Substitutions in an antibody Fv modelled against Rof

The target is the transcriptional antiterminator Rof from the Bacteroidota/Chlorobiota group, or possibly one domain of it. The binding site consists mainly of β-strands and their adjoining loops.

Target sequence: MTDYTPIACDFHDRLESWAVRREAVEVLWRAPEAEHAARTTIEDVFAKDGADWVRLGTGETVRADALVSVGGVPLAKAC

Starting antibody Fv: VH: EVQLVQSGAEVKKPGASVKVSCKASGYTLTDYGVHWVRQAPGQGLEWIGGINLKYEALHYRRKFQGRVTMTADTSTSTVYMELSSLRSEDTAVYYCAREENGGLDYWGQGTLVTVSS VL: DVQVTQSPSSLSASVGDRVTITCRSSQSVSYYLDEPVISWYLHKPGKAPQLLIYEATNRASGVPDRFSGSGSGTDFTLTISSLQPEDFATYYCMQNDFGVLTFGQGTKVEIK

Folding the sequences together gives this model.
């Protein structure tokens, strides 16, 4: 995984909290050619190959630094 | 029988907006994604964006972000695409298409949008 | 940038010929852990595109057995085993990367 930017510890904790609650929240994320919005659950948060990953209720697993905001809370970069 | 029926051809001036409708029948609109794809004269197919009402999901090709709005009216089983700040290069046939199993299995008949001064 | 490249861009063939079209996906950075899916379309002037193959290998409803899809990873192939008069058209592959759709540039199949 090249060009991964770690996310802040507090934001990571928020992702884990949303994953426990299993409530649908607004998730915004970006990829190089597209922008995405969905109201869905956070199904899992985990580390793999030097990056954090977020599995969404929509079925995809997105690299955490592609997130723009979750539940209205903007992505926070590493501390 | 699944059908997607689009609104008729439009002629617009540069800087205007166009709103194309796509009425779905033969299935439940909120169970499937709907995508918009266009083809300019002499060009290939180009994806614009998609809406999936099951997840309140919106997906836009970045080049259209800020100019395109997709909405739906579930009471009439109709999805809409509005493209603003039209330019001559936006002249194209615009299609709506239903997504199932990662493919676009049913398509509307197409709507010609012509942008000229 | 995600690019989907078809080969060839055009070809000439006769009725009865076997036709093979290839599709290659390129990705510079992966923001998704799971793999995208590929589908194939037939498009004639003045008509809407028609789905032929979904999930790389499955024929869509009503599509004749002469159409088949194969491949995995980044390399995919559409094969028409015996070209019929109605098969002269432009063919597109499309990558679906979790709601982001990317079409190849198309392959025009013309009468020899």
């Amino acid at each position: 995984m090249t060009d991964y930017t770690p996310i802040a510890c507090d934001f990571h904790d928020r992702l884990e909290s949303w994953a426990v609650r299993r409530e649908a929240v607004e998730v915004l994320w970006r990829a190089p050619e597209a922008e995405h919005a969905a109201r869905t659950t956070i199904e899992d948060v985990f580390a793999k190959d030097g990056a954090d990953w977020v599995r969404l209720g929509t079925g995809e697993t997105v690299r955490a630094d592609a997130l723009v905001s979750v539940g209205g809370v903007p992505l926070a970069k590493a501390c | 029988e699944v059908q997607l029926v689009q609104s008729g051809a439009e002629v617009k001036k540069p800087g205007a907006s166009v709103k194309v409708s796509c009425k779905a029948s033969g299935y439940t609109l909120t169970d499937y994604g709907v995508h918009w794809v266009r083809q300019a004269p002499g060009q290939g197919l180009e994806w614009i964006g998609g809406i999936n009402l099951k997840y309140e999901a919106l997906h836009y090709r970045r080049k259209f972000q800020g100019r395109v709005t997709m909405t739906a009216d579930t009471s009439t089983s109709t999805v809409y695409m509005e493209l603003s700040s039209l330019r001559s290069e936006d002249t194209a046939v615009y299609y709506c298409a239903r997504e199932e199993n990662g493919g676009l299995d049913y398509w509307g008949q197409g709507t010609l949008v012509t942008v000229s001064s | 940038d995600v690019q989907v490249t078809q080969s060839p861009s055009s070809l000439s063939a006769s009725v009865g010929d076997r036709v093979t079209i290839t599709c290659r996906s390129s990705q510079s950075v992966s923001y998704y852990l799971d793999e995208p899916v590929i589908s194939w379309y037939l498009h004639k002037p003045g008509k809407a595109p028609q789905l032929l193959i979904y999930e790389a290998t499955n024929r869509a409803s009503g599509v004749p057995d002469r159409f088949s899809g194969s491949g995995s990873g980044t390399d995919f192939t559409l094969t028409i085993s015996s070209l019929q008069p109605e098969d002269f058209a432009t063919y597109y592959c499309m990558q679906n990367d979790f709601g982001v759709l990317t079409f190849g540039q198309g392959t025009k199949v013309e009468i020899k």

All structures and effects on binding are computed predictions rather than measurements. Numbering is sequential along each chain and follows no antibody scheme.

In the starting design, heavy-chain CDR-H2 and the adjacent framework form backbone hydrogen bonds along target E33 to R39. Light-chain CDR-L1 pairs with the backbone of target T61 and R63 and reaches a patch around target F46 and W53. Each mutant is made from and compared with the current lead, initially the starting design.

(1) Light-chain Y31F with light-chain L33F leaves the modelled interaction about the same. Light-chain F31 keeps the tyrosine's contacts with target A31, P32, R63 and A66. Light-chain F33, like leucine, rests against target F46, K48, W53 and T61, suggesting that this patch accepts either hydrophobic side chain. Neither substitution is kept.

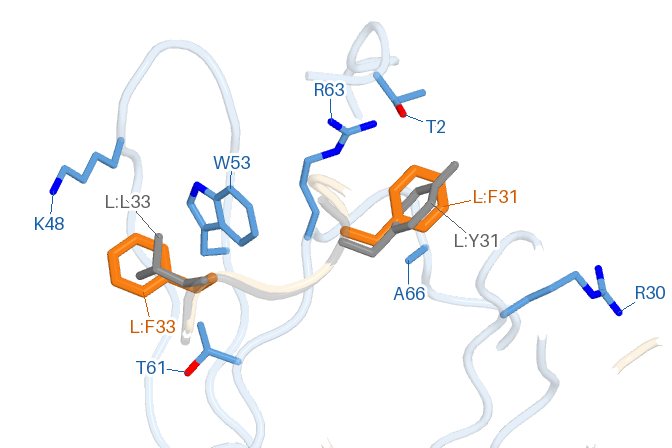
Light-chain Y31F and L33F, with old side chains in gray, new ones in orange and target residues, including K48, W53, T61 and R63, in blue. Each close-up shows one of several predicted models, with close polar atoms joined by dashes; a bond that most other predictions lack is treated as absent in the text.

(2) Light-chain Y31F alone is neutral in the calculation. Packing against target R63 drops out, but the backbone hydrogen bond to it remains, as do contacts with target A31, P32 and A66. The tyrosine hydroxyl appears dispensable, and the current lead stands.

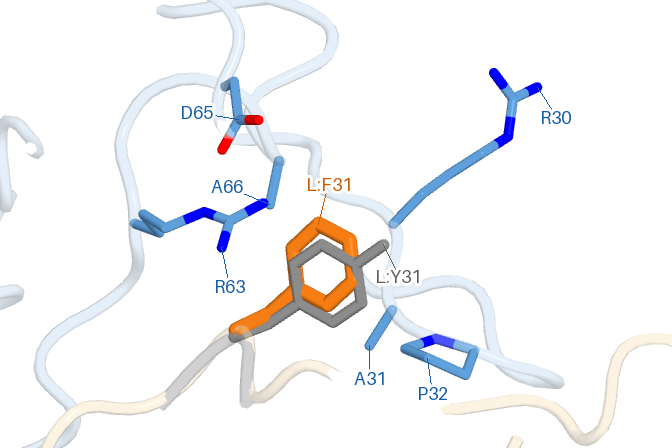
Light-chain Y31F beside target A31, P32, R63 and A66.

(3) Light-chain Y32Q with light-chain L33K is strongly disfavored by the calculation. In the current lead, light-chain Y32 hydrogen-bonds to target W29 and H36 and lies against target E60 and V62, while light-chain L33 occupies the aromatic patch. Burying a lysine there could be costly, but the mutant cannot be placed reliably, so its contacts are unknown. The pair is dropped.

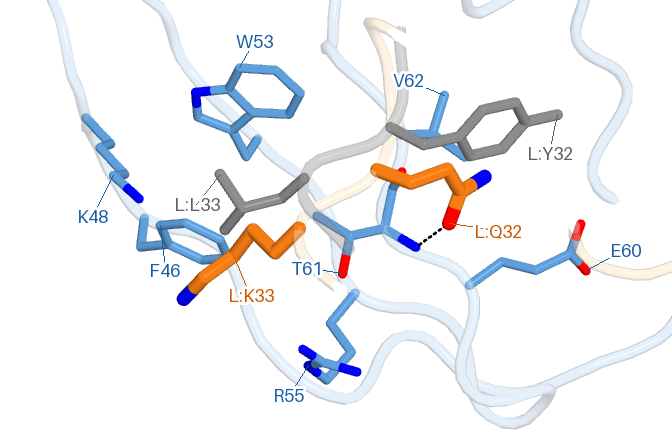
Light-chain Y32Q and L33K with target F46, K48, W53, E60 and V62.

(4) With light-chain Y32Q alone, predicted binding is essentially unchanged. Glutamine gives up the tyrosine's hydrogen bonds and only grazes target W53, E60 and T61, and light-chain L33 loses contact with target K48. That tolerance points to light-chain L33K, alone or in combination, as the liability in mutant 3. The current lead is retained.

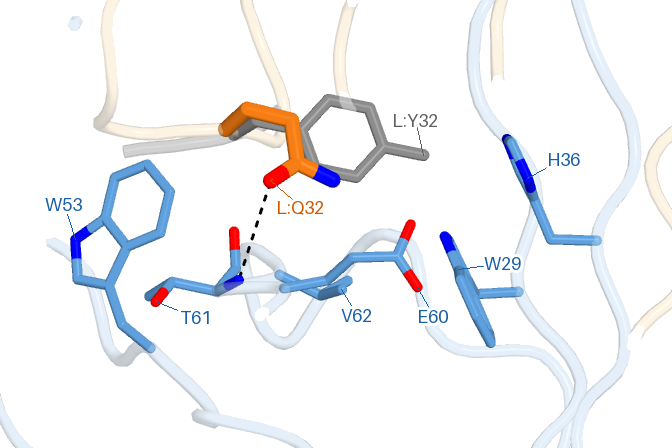
Light-chain Y32Q among target W29, H36, E60 and V62.

(5) Light-chain Y31P makes the modelled interaction much stronger. Proline retains contact with target A31 and A66 and the backbone hydrogen bond to target R63. It no longer packs against target P32 or R63, and heavy-chain R62 also loses its packing with target P32. The contacts therefore do not explain the gain. Proline restricts backbone rotation and may hold the loop in a suitable shape, as tyrosine and phenylalanine cannot. This mutant becomes the current lead.

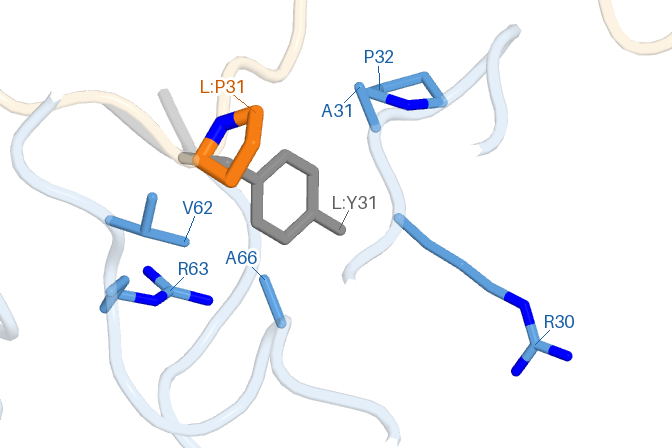
Light-chain Y31P beside target A31, P32, V62, R63 and A66.

(6) Heavy-chain Y55Q with heavy-chain H59Q is expected to hurt considerably. Heavy-chain Q59 preserves the histidine's hydrogen bond and packing with target H36. Heavy-chain Q55 still meets target T58 but loses the backbone bond to target R39. Heavy-chain A57 and Q65 lose contact with target A38 and E35, respectively, although heavy-chain W47 gains target A34. The strand pairing may have loosened, and neither substitution is retained.

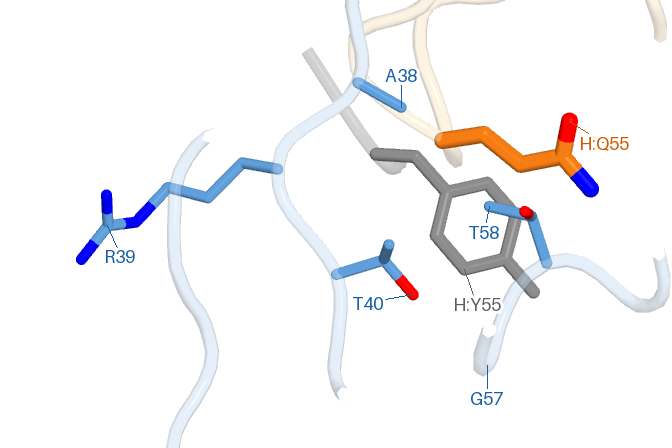
Heavy-chain Y55Q near target A38, R39 and T58.

(7) The calculation strongly disfavors heavy-chain E56Y with light-chain L33S. The first removes the charge that pairs with target R39, and the second replaces the leucine at target F46 and W53 with a small polar residue. Either loss could matter, but no dependable binding geometry emerges, and the mutant is set aside.

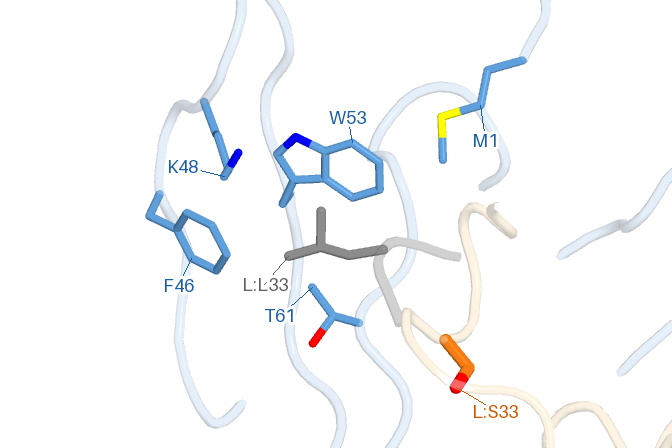
Light-chain L33S, laid onto the earlier design's pose, with target F46, K48, W53 and T61.

(8) With light-chain V29S and L33P, the modelled interaction gets much weaker. In the current lead, light-chain V29 touches target M1, T2 and P32, and light-chain L33 makes a backbone hydrogen bond to target T61. Serine offers less nonpolar surface, and proline lacks an amide hydrogen and could disturb the pairing. The mutant's placement is too uncertain to confirm either idea, and both substitutions are dropped.

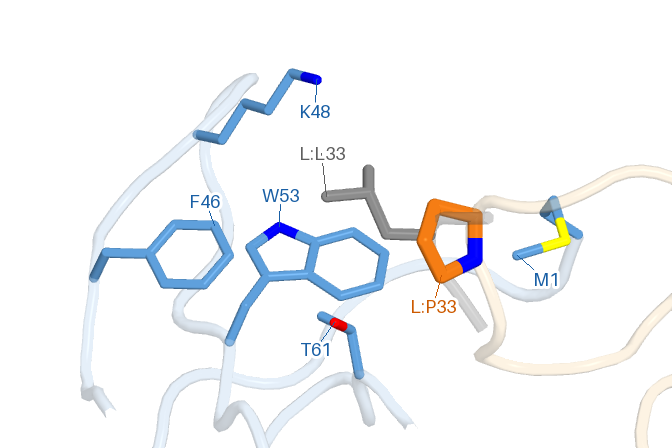
Light-chain L33P with target F46, K48, W53 and T61.

(9) Light-chain V29N with light-chain S30E is favored by the calculation. Light-chain N29 gives up the valine's packing and only brushes target M1. Light-chain E30, replacing a serine with marginal contact, lies against target M1 and T2 and hydrogen-bonds to the backbone and side chain of T2. Light-chain P31 also gains target V62. Glutamate's reach and hydrogen-bond acceptors plausibly suit the target's N-terminus, though neither substitution is tested alone. Both enter the current lead.

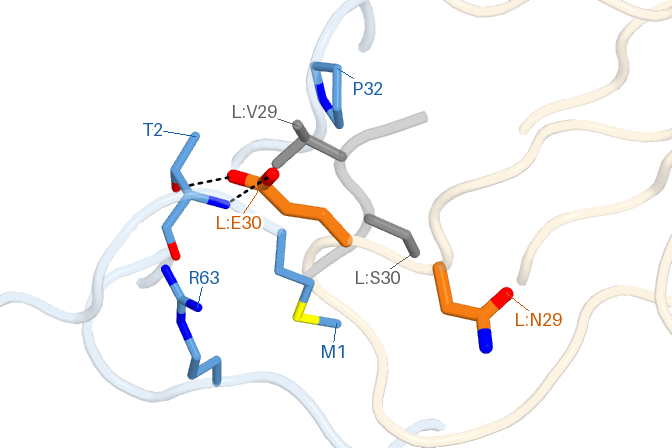
Light-chain V29N and S30E near target M1, T2, P32 and R63.

(10) Heavy-chain E56V with heavy-chain L58Y is expected to hurt. Valine makes only glancing contact with target A37 to R39, whereas glutamate packs against R39. Heavy-chain Y58 keeps the backbone bond to target A37 and adds packing there, and heavy-chain R62 is no longer near the like-charged target R30. These apparent benefits may not offset the loss at target R39. The current lead stays.

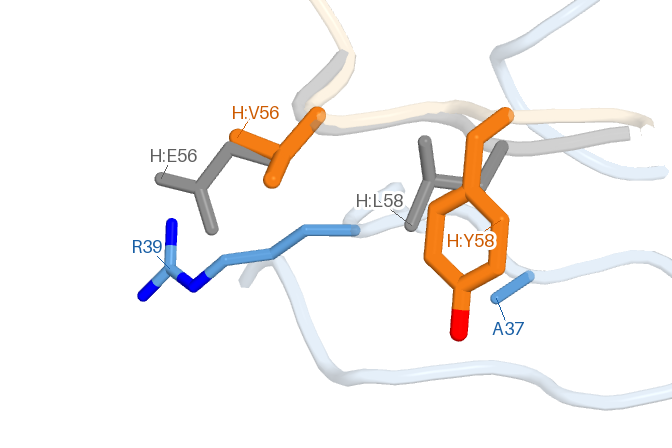
Heavy-chain E56V and L58Y alongside target A37 and R39.

(11) Heavy-chain Y55R with light-chain S28T greatly weakens the modelled interaction. Arginine hydrogen-bonds to the backbone of target T58, while the backbone bond to target R39 shifts to heavy-chain E56, which loses its packing there. Heavy-chain R62 also loses its bond to target P32. Light-chain T28, like serine, scarcely reaches target M1, so altered heavy-chain pairing seems the likelier cause. The pair is not kept.

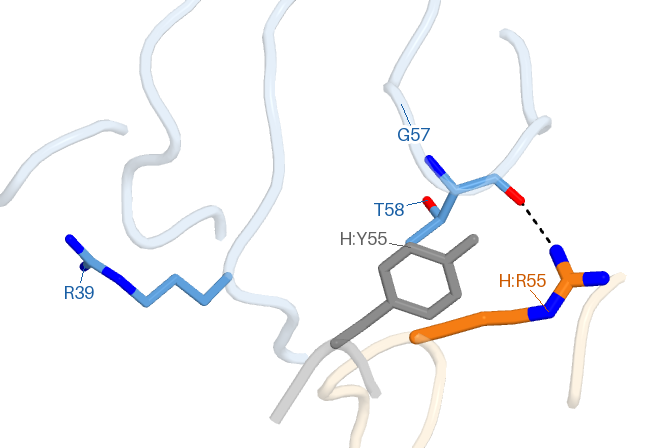
Heavy-chain Y55R beside target R39, G57 and T58.

(12) Heavy-chain A57S with light-chain E30H is heavily disfavored by the calculation. Serine maintains contact with target A38, but histidine loses the glutamate's hold on target M1 and T2 and merely skims target P32. Hydrogen bonds from heavy-chain Y60 to target E35 and heavy-chain R62 to target P32 also disappear. Losses on both chains may contribute, and the current lead is unchanged.

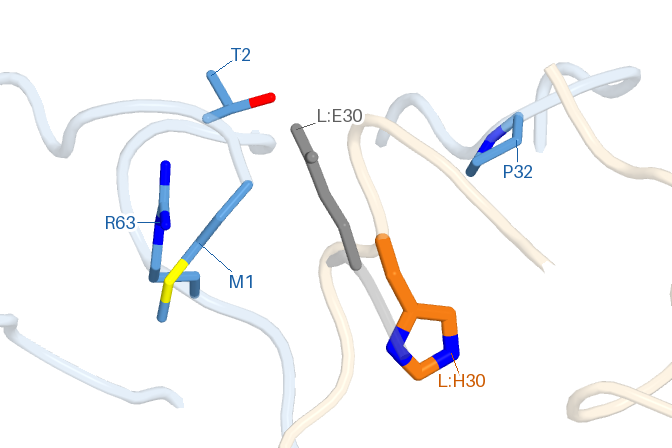
Light-chain E30H with target M1, T2, P32 and R63.

(13) Light-chain E30N and F98T together are expected to hurt substantially. The shorter, neutral asparagine makes no consistent target contact, while threonine still meets target E60 as phenylalanine does. Light-chain P31 and Y32 lose target V62 and E60, respectively, and heavy-chain R62 trades a bond to target A34 for packing on target P32. Release of the target's N-terminus is again a plausible contributor. Both substitutions are discarded.

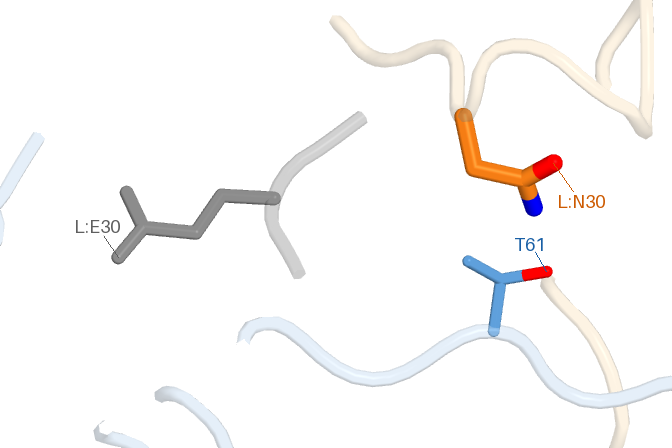
Light-chain E30N with target T61, the old binder laid onto the new pose.

(14) The modelled interaction gets far weaker with light-chain E30G and P31Y. Glycine loses the contacts with target M1 and T2 and only grazes target W53 and R63. Tyrosine recovers its starting contacts, while heavy-chain R62 loses its bond to target A34 and its salt bridge to target E35. Adding glycine and removing proline may also make the loop too flexible. The current lead holds.

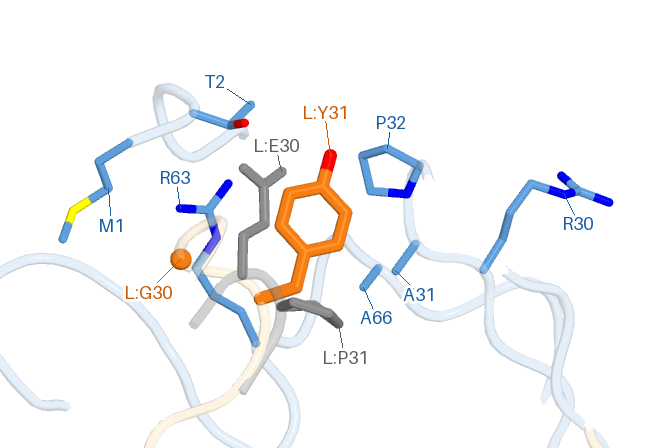
Light-chain E30G and P31Y among target M1, T2, A31, P32, R63 and A66.

(15) Heavy-chain G33A with light-chain V100N is expected to help. Heavy-chain position 33 has no persistent target contact before or after. Light-chain N100 keeps the valine's contact with target A34 but loses target H36, and light-chain V2 gains target P32. These contacts offer no clear explanation, and neither substitution can be credited separately. Both are carried forward.

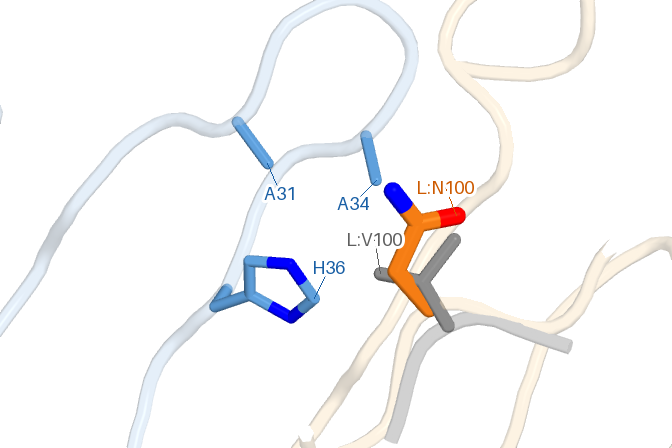
Light-chain V100N near target A31, A34 and H36.

Mutant 15 is the best design overall, carrying heavy-chain G33A and light-chain V29N, S30E, Y31P and V100N. Its interface is confidently predicted, and its modelled interaction is much stronger than that of the start.

Final design: VH: EVQLVQSGAEVKKPGASVKVSCKASGYTLTDYAVHWVRQAPGQGLEWIGGINLKYEALHYRRKFQGRVTMTADTSTSTVYMELSSLRSEDTAVYYCAREENGGLDYWGQGTLVTVSS VL: DVQVTQSPSSLSASVGDRVTITCRSSQSNEPYLDEPVISWYLHKPGKAPQLLIYEATNRASGVPDRFSGSGSGTDFTLTISSLQPEDFATYYCMQNDFGNLTFGQGTKVEIK

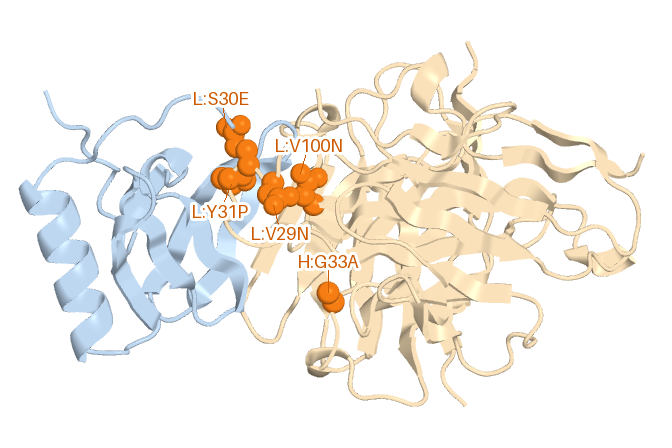
The final complex, with the target in pale blue, the binder in pale orange and side chains that differ from the start as orange spheres.

Against this target, the predictions favor a CDR-L1 with glutamate at light-chain 30 to hydrogen-bond with target T2, proline at light-chain 31 beside target A31 and A66, and leucine or phenylalanine at light-chain 33 against target F46 and W53. Only the proline's benefit is isolated by a single substitution. Light-chain 32 accepts tyrosine or glutamine, and light-chain N100 is favored together with heavy-chain A33.

The predictions also favor preserving the backbone pairing of heavy-chain Y55, L58, Y60 and R62 with target E33 to R39, with glutamate at heavy-chain 56 beside target R39 and arginine at heavy-chain 62 beside target E35. On the evidence of paired substitutions, they argue against lysine, serine or proline at light-chain 33, histidine, asparagine or glycine at light-chain 30, glutamine or arginine at heavy-chain 55, and valine or tyrosine at heavy-chain 56.